Side-chain requirements of a nanobody against an archaeal helix-turn-helix protein

A surface that sets charged groups among hydrophobic ones poses a double problem for a binder. Covering the nonpolar side chains is favorable, but it also strips water from the neighboring charges, which then need new partners. The site considered here, on an HTH domain-containing protein from Sulfolobaceae, is of this kind, and the binder is a nanobody of 120 residues. All structures are modeled and all outcomes computed, so every effect on binding should be read as a prediction.

Target sequence: MDMELTPRLQDIIEILKVKGEVNVQDLALQLKVSPKTAKGYVRELERLGYASMDESGNIKLALDNSNQIEKNS

Starting nanobody: EVQLVESGGGLVQAGGSLRLSCAASGFISSINIMTWYRQAPGKEREWVAAISSGGTTYYADSVKGRFTISRDNSKNTVYLQMNSLKPEDTAVYYCNVLNIPPRGRVREYWGQGTQVTVSS

Modelled complex:
Amino acid sequence: MDMELTPRLQDIIEILKVKGEVNVQDLALQLKVSPKTAKGYVRELERLGYASMDESGNIKLALDNSNQIEKNS
Amino acid sequence: EVQLVESGGGLVQAGGSLRLSCAASGFISSINIMTWYRQAPGKEREWVAAISSGGTTYYADSVKGRFTISRDNSKNTVYLQMNSLKPEDTAVYYCNVLNIPPRGRVREYWGQGTQVTVSS
């Protein structure tokens, strides 16, 4: 089964790009969904490798500006 | 690999306008975000405006109402229309592309920048 990046998940990536780090509670408010639903979206982004969420519910993009692919990434 | 070339910078008097362009070449994923940043001398780089591949736009409070971001997806080009320019808008403006491929890692690319100088 191919997994596709749905429009809702794309909106979340855009929010994370613009705001940097966002708490899942604030994300839920912005998307007008429950915190449980917002966590579900974020867990899917984590499964796809696009984002991470810490134990406090703070979410950020999983960028490969990393550490070691290129000198300036 | 993606290369970004900014253009349209220059010297303009306060109250004037400039239009920046950033042309992207190479592979751009169908889902992507194009962003303008700026960096003034002695300051940290700051986010200015962003536009998604779906057309949604975002602006920093300091430029809202004065700057307009737009894109031409057929040319993989993003524009920044800057009106009512102020001396504090003086900076090097950088184009940024975030590629979001259907598989693989999210990748970020930067242009080399174009200078904008607003004189009083």
């Amino acid at each position: 089964m191919d997994m596709e990046l749905t429009p809702r998940l794309q909106d979340i990536i855009e929010i994370l790009k613009v705001k940097g780090e966002v708490n899942v509670q604030d994300l839920a408010l912005q998307l007008k969904v429950s915190p449980k639903t917002a966590k579900g979206y974020v867990r899917e982004l984590e499964r796809l490798g696009y984002a991470s969420m810490d134990e406090s519910g703070n979410i950020k993009l999983a960028l490969d500006n990393s550490n070691q692919i290129e000198k300036n990434s | 690999e993606v290369q970004l070339v900014e253009s349209g910078g220059g010297l303009v008097q306060a109250g004037g306008s400039l239009r920046l362009s950033c042309a992207a070449s190479g592979f751009i994923s169908s889902i992507n975000i194009m962003t303008w940043y700026r960096q003034a001398p002695g300051k940290e780089r700051e986010w200015v405006a962003a536009i998604s591949s779906g057309g949604t736009t975002y602006y920093a409070d300091s430029v809202k109402g004065r700057f307009t971001i737009s894109r031409d997806n057929s040319k993989n080009t993003v524009y920044l229309q800057m009106n009512s320019l102020k001396p504090e808008d003086t900076a090097v403006y950088y184009c940024n592309v975030l590629n979001i491929p259907p598989r693989g890692r999210v990748r970020e690319y930067w242009g080399q920048g174009t200078q904008v100088t607003v004189s009083s």

Numbering runs sequentially along each chain and follows no antibody scheme. In the starting model, a target helix presents Ile13, Glu14, Lys17 and Val18. The nanobody meets Lys17 with hydrogen bonds from Tyr37 and Asn96 and a salt bridge from Glu108, and meets Glu14 with Ser52 and Tyr58. Its CDR3 extends over the target's Tyr50, in a loop, and Leu63, in a strand. All changes are in the nanobody, and each variant is built on and compared with the incumbent, the best design up to that point.

The first variant combines Ser52His in CDR2 with Pro102Ile in CDR3, and its predicted affinity is much lower. Ser52 had hydrogen-bonded to the target's Glu14, and the backbone of Pro102 to the target's Tyr50. The variant cannot be placed reliably, so its own contacts are unknown. Histidine may crowd a space suited to serine, or the loop may miss the rigidity of proline. The starting design remains the incumbent.

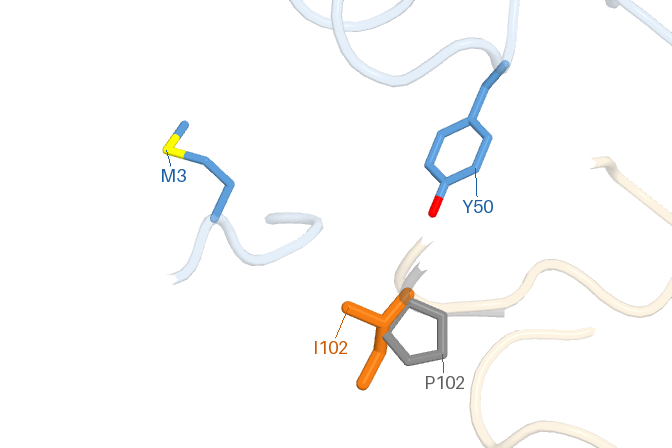
Pro102Ile near the target's Met3 and Tyr50, with the old side chain in gray, the new one in orange and target residues in blue. Dashes in these pictures mark polar contacts in a single prediction; the discussion ignores those that don't recur across predictions.

Leu98Ile with Arg105Ala, both in CDR3, leaves predicted affinity essentially unchanged. Isoleucine lies against the target's Lys17 as leucine did, and alanine rests on the target's Asp64, which arginine only grazed. The similar contacts suggest that neither original side chain is uniquely required here. Neither change is kept.

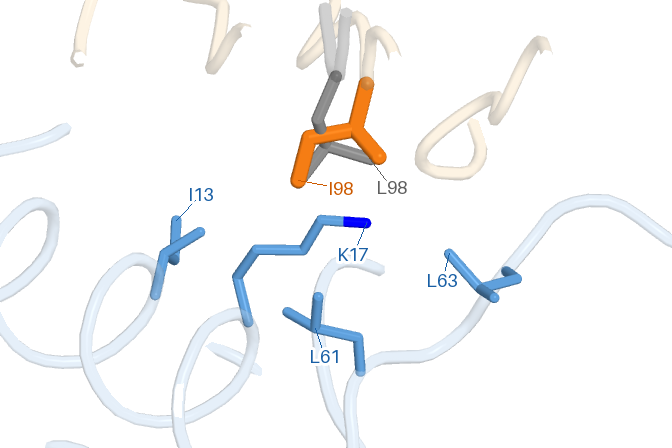
Leu98Ile among the target's Ile13, Lys17, Leu61 and Leu63.

Tyr58Asp in CDR2, together with Asn96Trp in CDR3, is predicted to destabilize the complex severely. Tyr58 had hydrogen-bonded to the target's Glu14 while covering it and Val18, and Asn96 had hydrogen-bonded to the target's Lys17. No dependable binding mode emerges. Aspartate would bring a negative charge close to a glutamate, and tryptophan would replace a small acceptor for the lysine with a bulky ring. Either could suffice, and both are discarded.

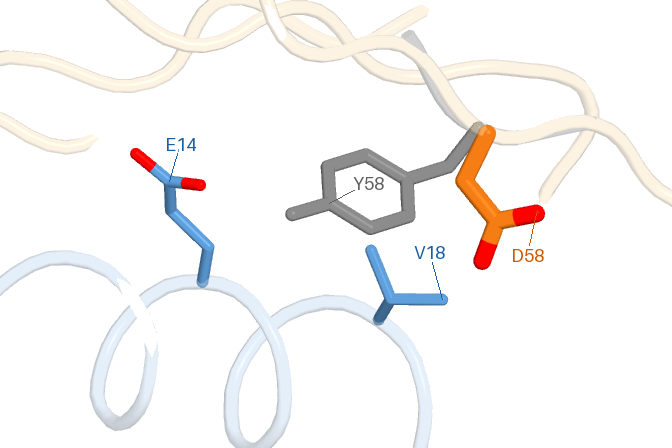
Tyr58Asp beside the target's Glu14 and Val18.

For Ala50Ser in CDR2 and Arg107Val in CDR3, the predicted effect is positive. Ala50 had brushed the target's Val18, whereas serine makes no persistent contact. Val107 lightly meets the target's Asp64, Asn65 and Ser66, where arginine had no regular partner. Meanwhile the nanobody's Ser52 loses its hold on Glu14. These contacts do not explain the gain, but the variant becomes the incumbent and both changes carry forward.

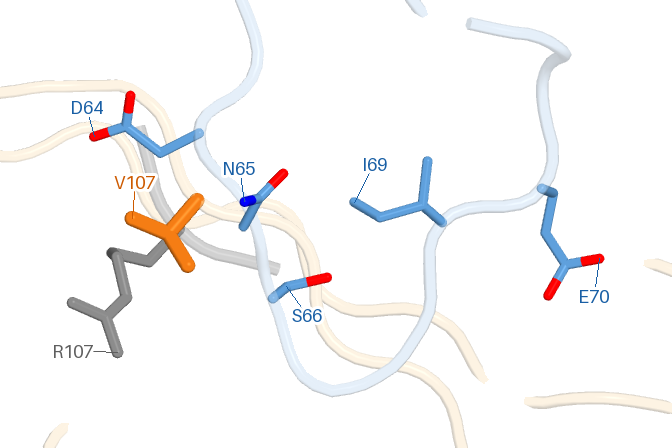
Arg107Val near the target's Asp64, Asn65 and Ser66.

Restoring alanine by Ser50Ala while introducing Glu108Asp in CDR3 lowers predicted affinity. Alanine regains its faint contact with the target's Val18. Glu108 had formed a salt bridge with the target's Lys17, lain against Leu63 and hydrogen-bonded through the backbone to Ser66, and aspartate retains only the salt bridge. The extra methylene of glutamate may let it serve both charge and packing, although the reversion could also contribute. The incumbent stands.

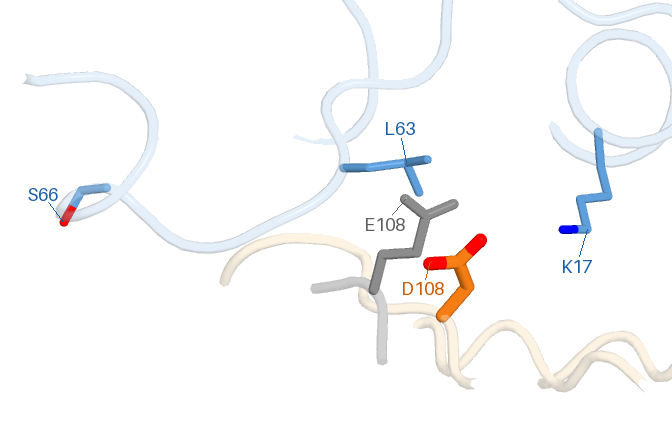
Glu108Asp with the target's Lys17, Leu63 and Ser66.

A variant bearing Val107Met and Tyr109Leu in CDR3 is less likely to bind, by the model. Methionine settles against the target's Asp64, but leucine loses the light contact of tyrosine with the target's Asn67. Farther along the loop, the backbone hydrogen bond from Pro102 to the target's Tyr50 disappears. A local gain in packing may thus come at the expense of the loop's overall fit, and the pair is dropped.

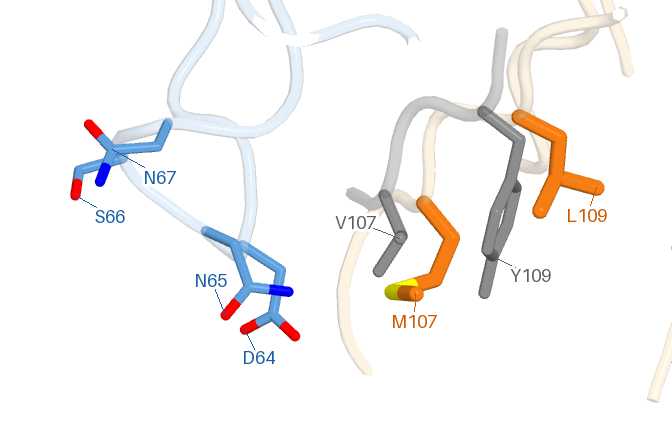
Val107Met and Tyr109Leu along the target's Asp64, Asn65, Ser66 and Asn67.

With Asn96Gly and Leu98Ile, predicted affinity falls sharply. Asn96 had hydrogen-bonded to the target's Lys17, and Leu98 had loosely touched Ile13, Lys17, Leu61 and Leu63. The model now finds no convincing arrangement. Because Leu98Ile appeared earlier in a neutral variant, albeit on a different background, suspicion falls on the loss of asparagine. Neither glycine nor tryptophan offers the lysine a side-chain acceptor. The incumbent is retained.

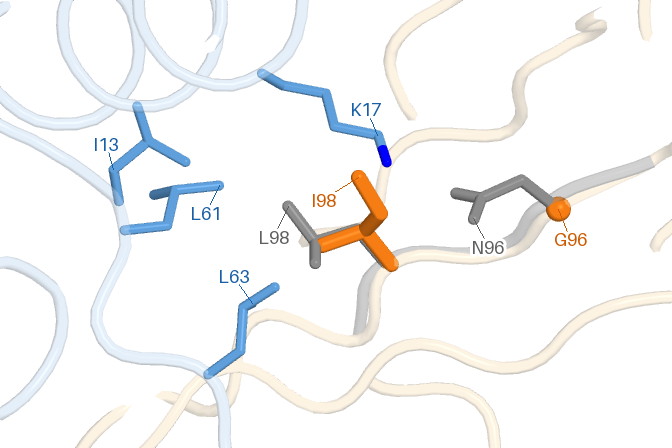
Asn96Gly and Leu98Ile near the target's Ile13, Lys17, Leu61 and Leu63.

Ile33Pro in CDR1, paired with Val107Ile, has a strongly negative predicted effect. Ile33 had rested against the target's Lys17, while Val107 only skimmed Asp64, Asn65 and Ser66, and the variant's placement is uncertain. Proline is the more plausible cause, since it reduces hydrophobic cover and constrains the backbone, but the changes are not separated. Neither goes forward.

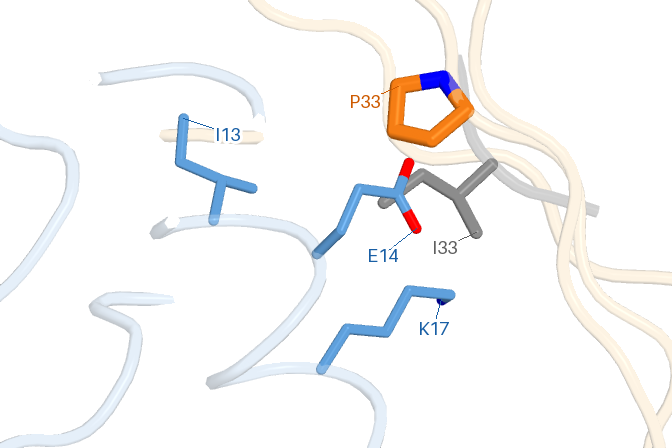
Ile33Pro facing the target's Ile13, Glu14 and Lys17.

Introducing Ile100Arg and Val106Arg into CDR3 makes binding far less likely, by the model. Ile100 had fitted against the target's Ile13 and Tyr50. Val106 had covered the target's Tyr50 and Leu63, with a main-chain hydrogen bond to Asp64. No credible complex is obtained, perhaps because long, charged side chains are costly to bury against these largely nonpolar residues. The incumbent is unchanged.

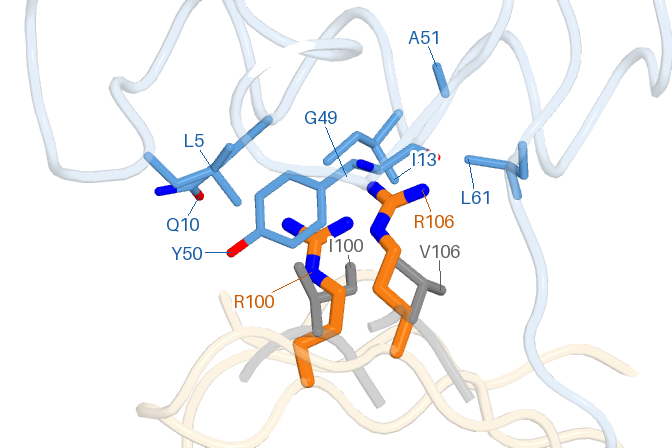
Ile100Arg and Val106Arg around the target's Ile13, Tyr50 and Leu61.

Ile100Phe with Glu108Leu gives a much lower predicted affinity, and the variant is set aside. It has no well-defined position on the target. Leucine cannot reproduce the salt bridge of Glu108 to the target's Lys17, and phenylalanine may be too large for the place of isoleucine against Ile13 and Tyr50. Both replacements of Ile100 are bulkier and both occur in poor variants, though each has a companion that could be responsible.

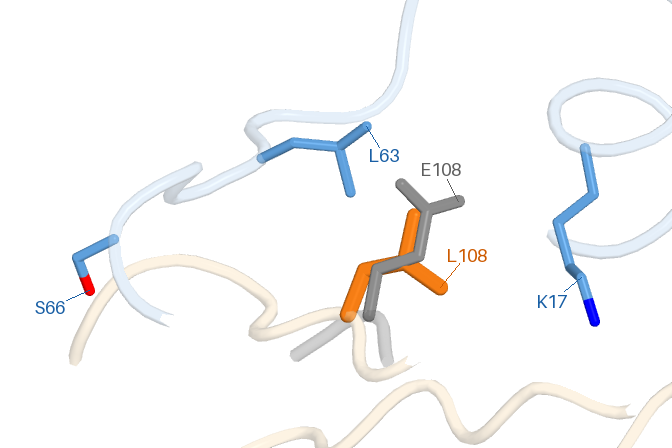
Glu108Leu beside the target's Lys17, Leu63 and Ser66.

Ile31Leu in CDR1 and Gly104Leu in CDR3 are together predicted to destabilize the complex. Leu31 preserves the contact with the target's Leu5, while Leu104 grazes the target's Tyr50 but no longer Leu48. The nanobody shifts, losing the backbone hydrogen bonds of Pro102 to Tyr50 and of Val106 to Asp64. Glycine may permit a loop conformation that leucine disfavors. Both changes are abandoned.

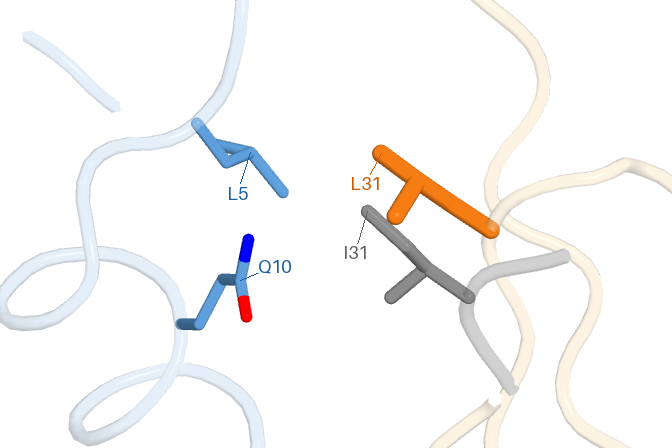
Ile31Leu next to the target's Leu5 and Gln10.

Predicted affinity is much higher with Asn99Leu and Pro102Arg in CDR3. Position 99 has no lasting target contact before or after. Arg102 keeps the backbone hydrogen bond to the target's Tyr50 and adds a salt bridge to Asp2, while the nanobody's Pro101 and Arg103 close against the target's Tyr50 and Leu48, respectively. The new charge pair is the most visible explanation, although Leu99 could act through loop shape. Proline is evidently dispensable at 102, which weakens the rigidity argument for the first variant. This design becomes the incumbent.

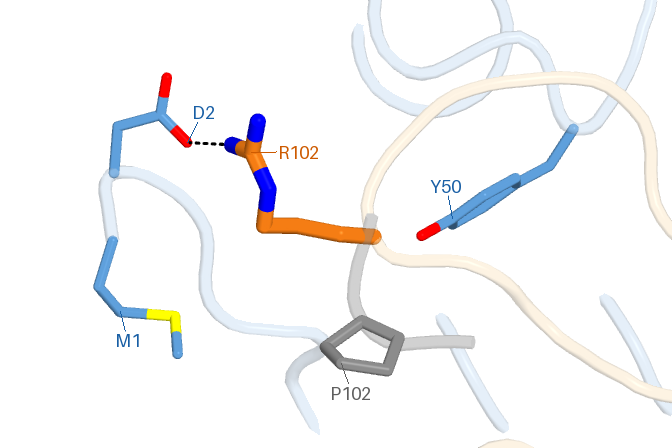
Pro102Arg with the target's Met1, Asp2 and Tyr50.

The predicted effect of Ser50Ala with Tyr58Arg, both in CDR2, is negative. In this incumbent, Ser50 hydrogen-bonds to the target's Glu14, and Tyr58 lies against Glu14 and hydrogen-bonds to Asp11. Alanine forfeits the serine's bond, and arginine forms salt bridges with both acids. Exposed salt bridges may not repay the loss of a hydroxyl and an aromatic face, so charge complementarity alone is an unreliable guide. Ser50 and Tyr58 stay.

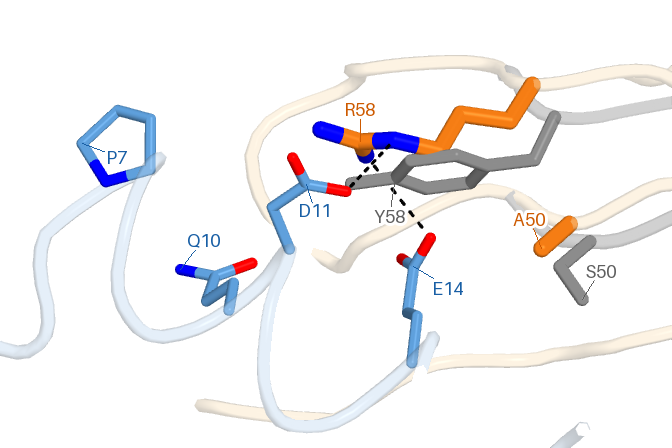
Tyr58Arg and Ser50Ala near the target's Asp11 and Glu14.

Val106Gly and Tyr109Trp in CDR3 are jointly predicted to stabilize the complex. Glycine gives up the packing of valine against the target's Tyr50, Leu61 and Leu63, yet keeps the main-chain hydrogen bonds to Ala62 and Asp64. Tryptophan reaches the target's Asn67, which tyrosine no longer did, and the nanobody's Ser52 again rests on Glu14. Position 106 therefore appears to matter chiefly for its backbone, though the gain cannot be assigned to either change. Both enter the new incumbent.

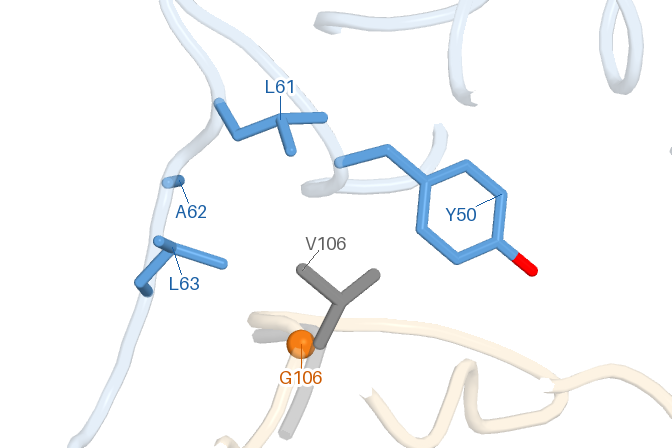
Val106Gly against the target's Tyr50, Leu61, Ala62 and Leu63.

The combination of Thr35Ser in CDR1 and Ser50Tyr in CDR2 is far less likely to bind, by the model. Serine at 35 brushes the target's Lys17 just as threonine did. The new tyrosine hydrogen-bonds to the target's Glu14 and covers it and Val18, which Ser50 only grazed. However, the nanobody's Ser52 and Tyr58 both lose their contacts with Glu14. The ring seems to displace established partners, and the incumbent is kept.

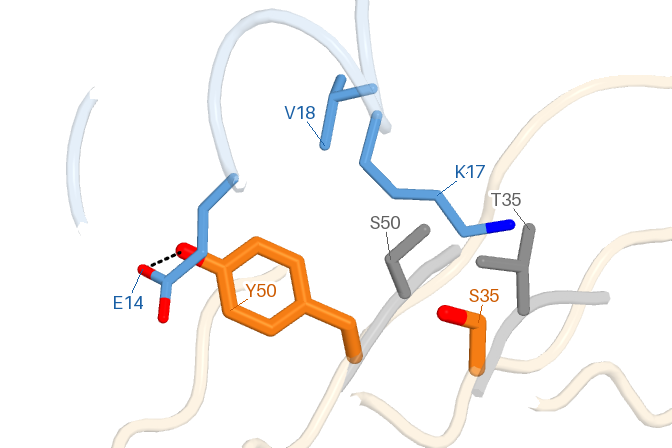
Thr35Ser and Ser50Tyr opposite the target's Glu14, Lys17 and Val18.

Thr35Gln, accompanied by Pro101Val in CDR3, lowers predicted affinity greatly and is not adopted. Thr35 had sat at the fringe of the target's Lys17, and the backbone of Pro101 had hydrogen-bonded to the target's Tyr50. The variant yields no trustworthy model of the complex. Glutamine might crowd the groups surrounding the lysine, or valine might relax a loop geometry fixed by proline.

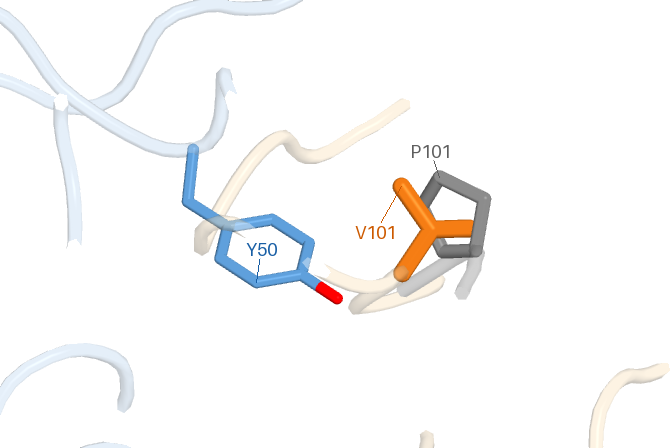
Pro101Val beside the target's Tyr50.

The best design overall is thus the incumbent carrying Ala50Ser, Asn99Leu, Pro102Arg, Val106Gly, Arg107Val and Tyr109Trp. Its predicted affinity is much higher than that of the starting nanobody, and its interface is modeled with confidence.

Final nanobody: EVQLVESGGGLVQAGGSLRLSCAASGFISSINIMTWYRQAPGKEREWVASISSGGTTYYADSVKGRFTISRDNSKNTVYLQMNSLKPEDTAVYYCNVLLIPRRGRGVEWWGQGTQVTVSS

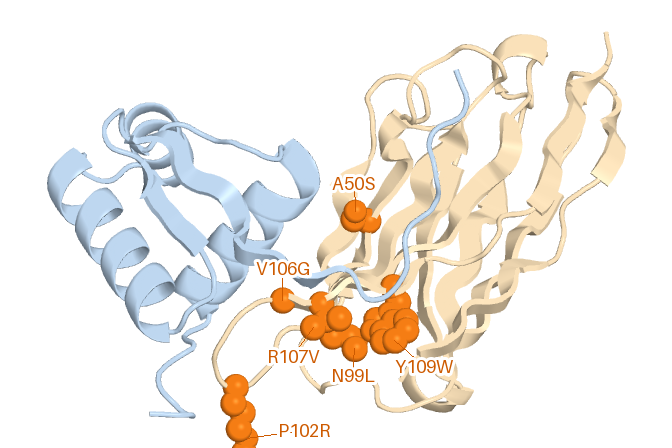
The whole final complex, with the target in pale blue, the nanobody in pale orange and the side chains that differ from the start as orange spheres.

Since every variant contains paired changes, the preferences of single positions remain inferences. The predictions favor a binder that surrounds the target's Lys17 with acceptors and a full-length acid, here Tyr37, Asn96 and Glu108, and flanks it with aliphatic residues at 33 and 98. For the target's Glu14 and Val18 they favor hydroxyls and aromatic cover, supplied by Ser52, Tyr58 and Trp47, with a small residue at the nanobody's position 50. In CDR3 they favor isoleucine at 100 against the target's Ile13 and Tyr50, arginine at 102 toward Asp2, and tryptophan at 109 against Asn67. The loop's backbone should remain able to hydrogen-bond to the target's Leu48, Tyr50, Ala62 and Asp64, as it does with Pro101, Gly104 and Gly106. The predictions argue against removing the partners of Lys17, putting charged residues at the nanobody's positions 58, 100 or 106, and adding bulk that gains one contact by disrupting those already in place.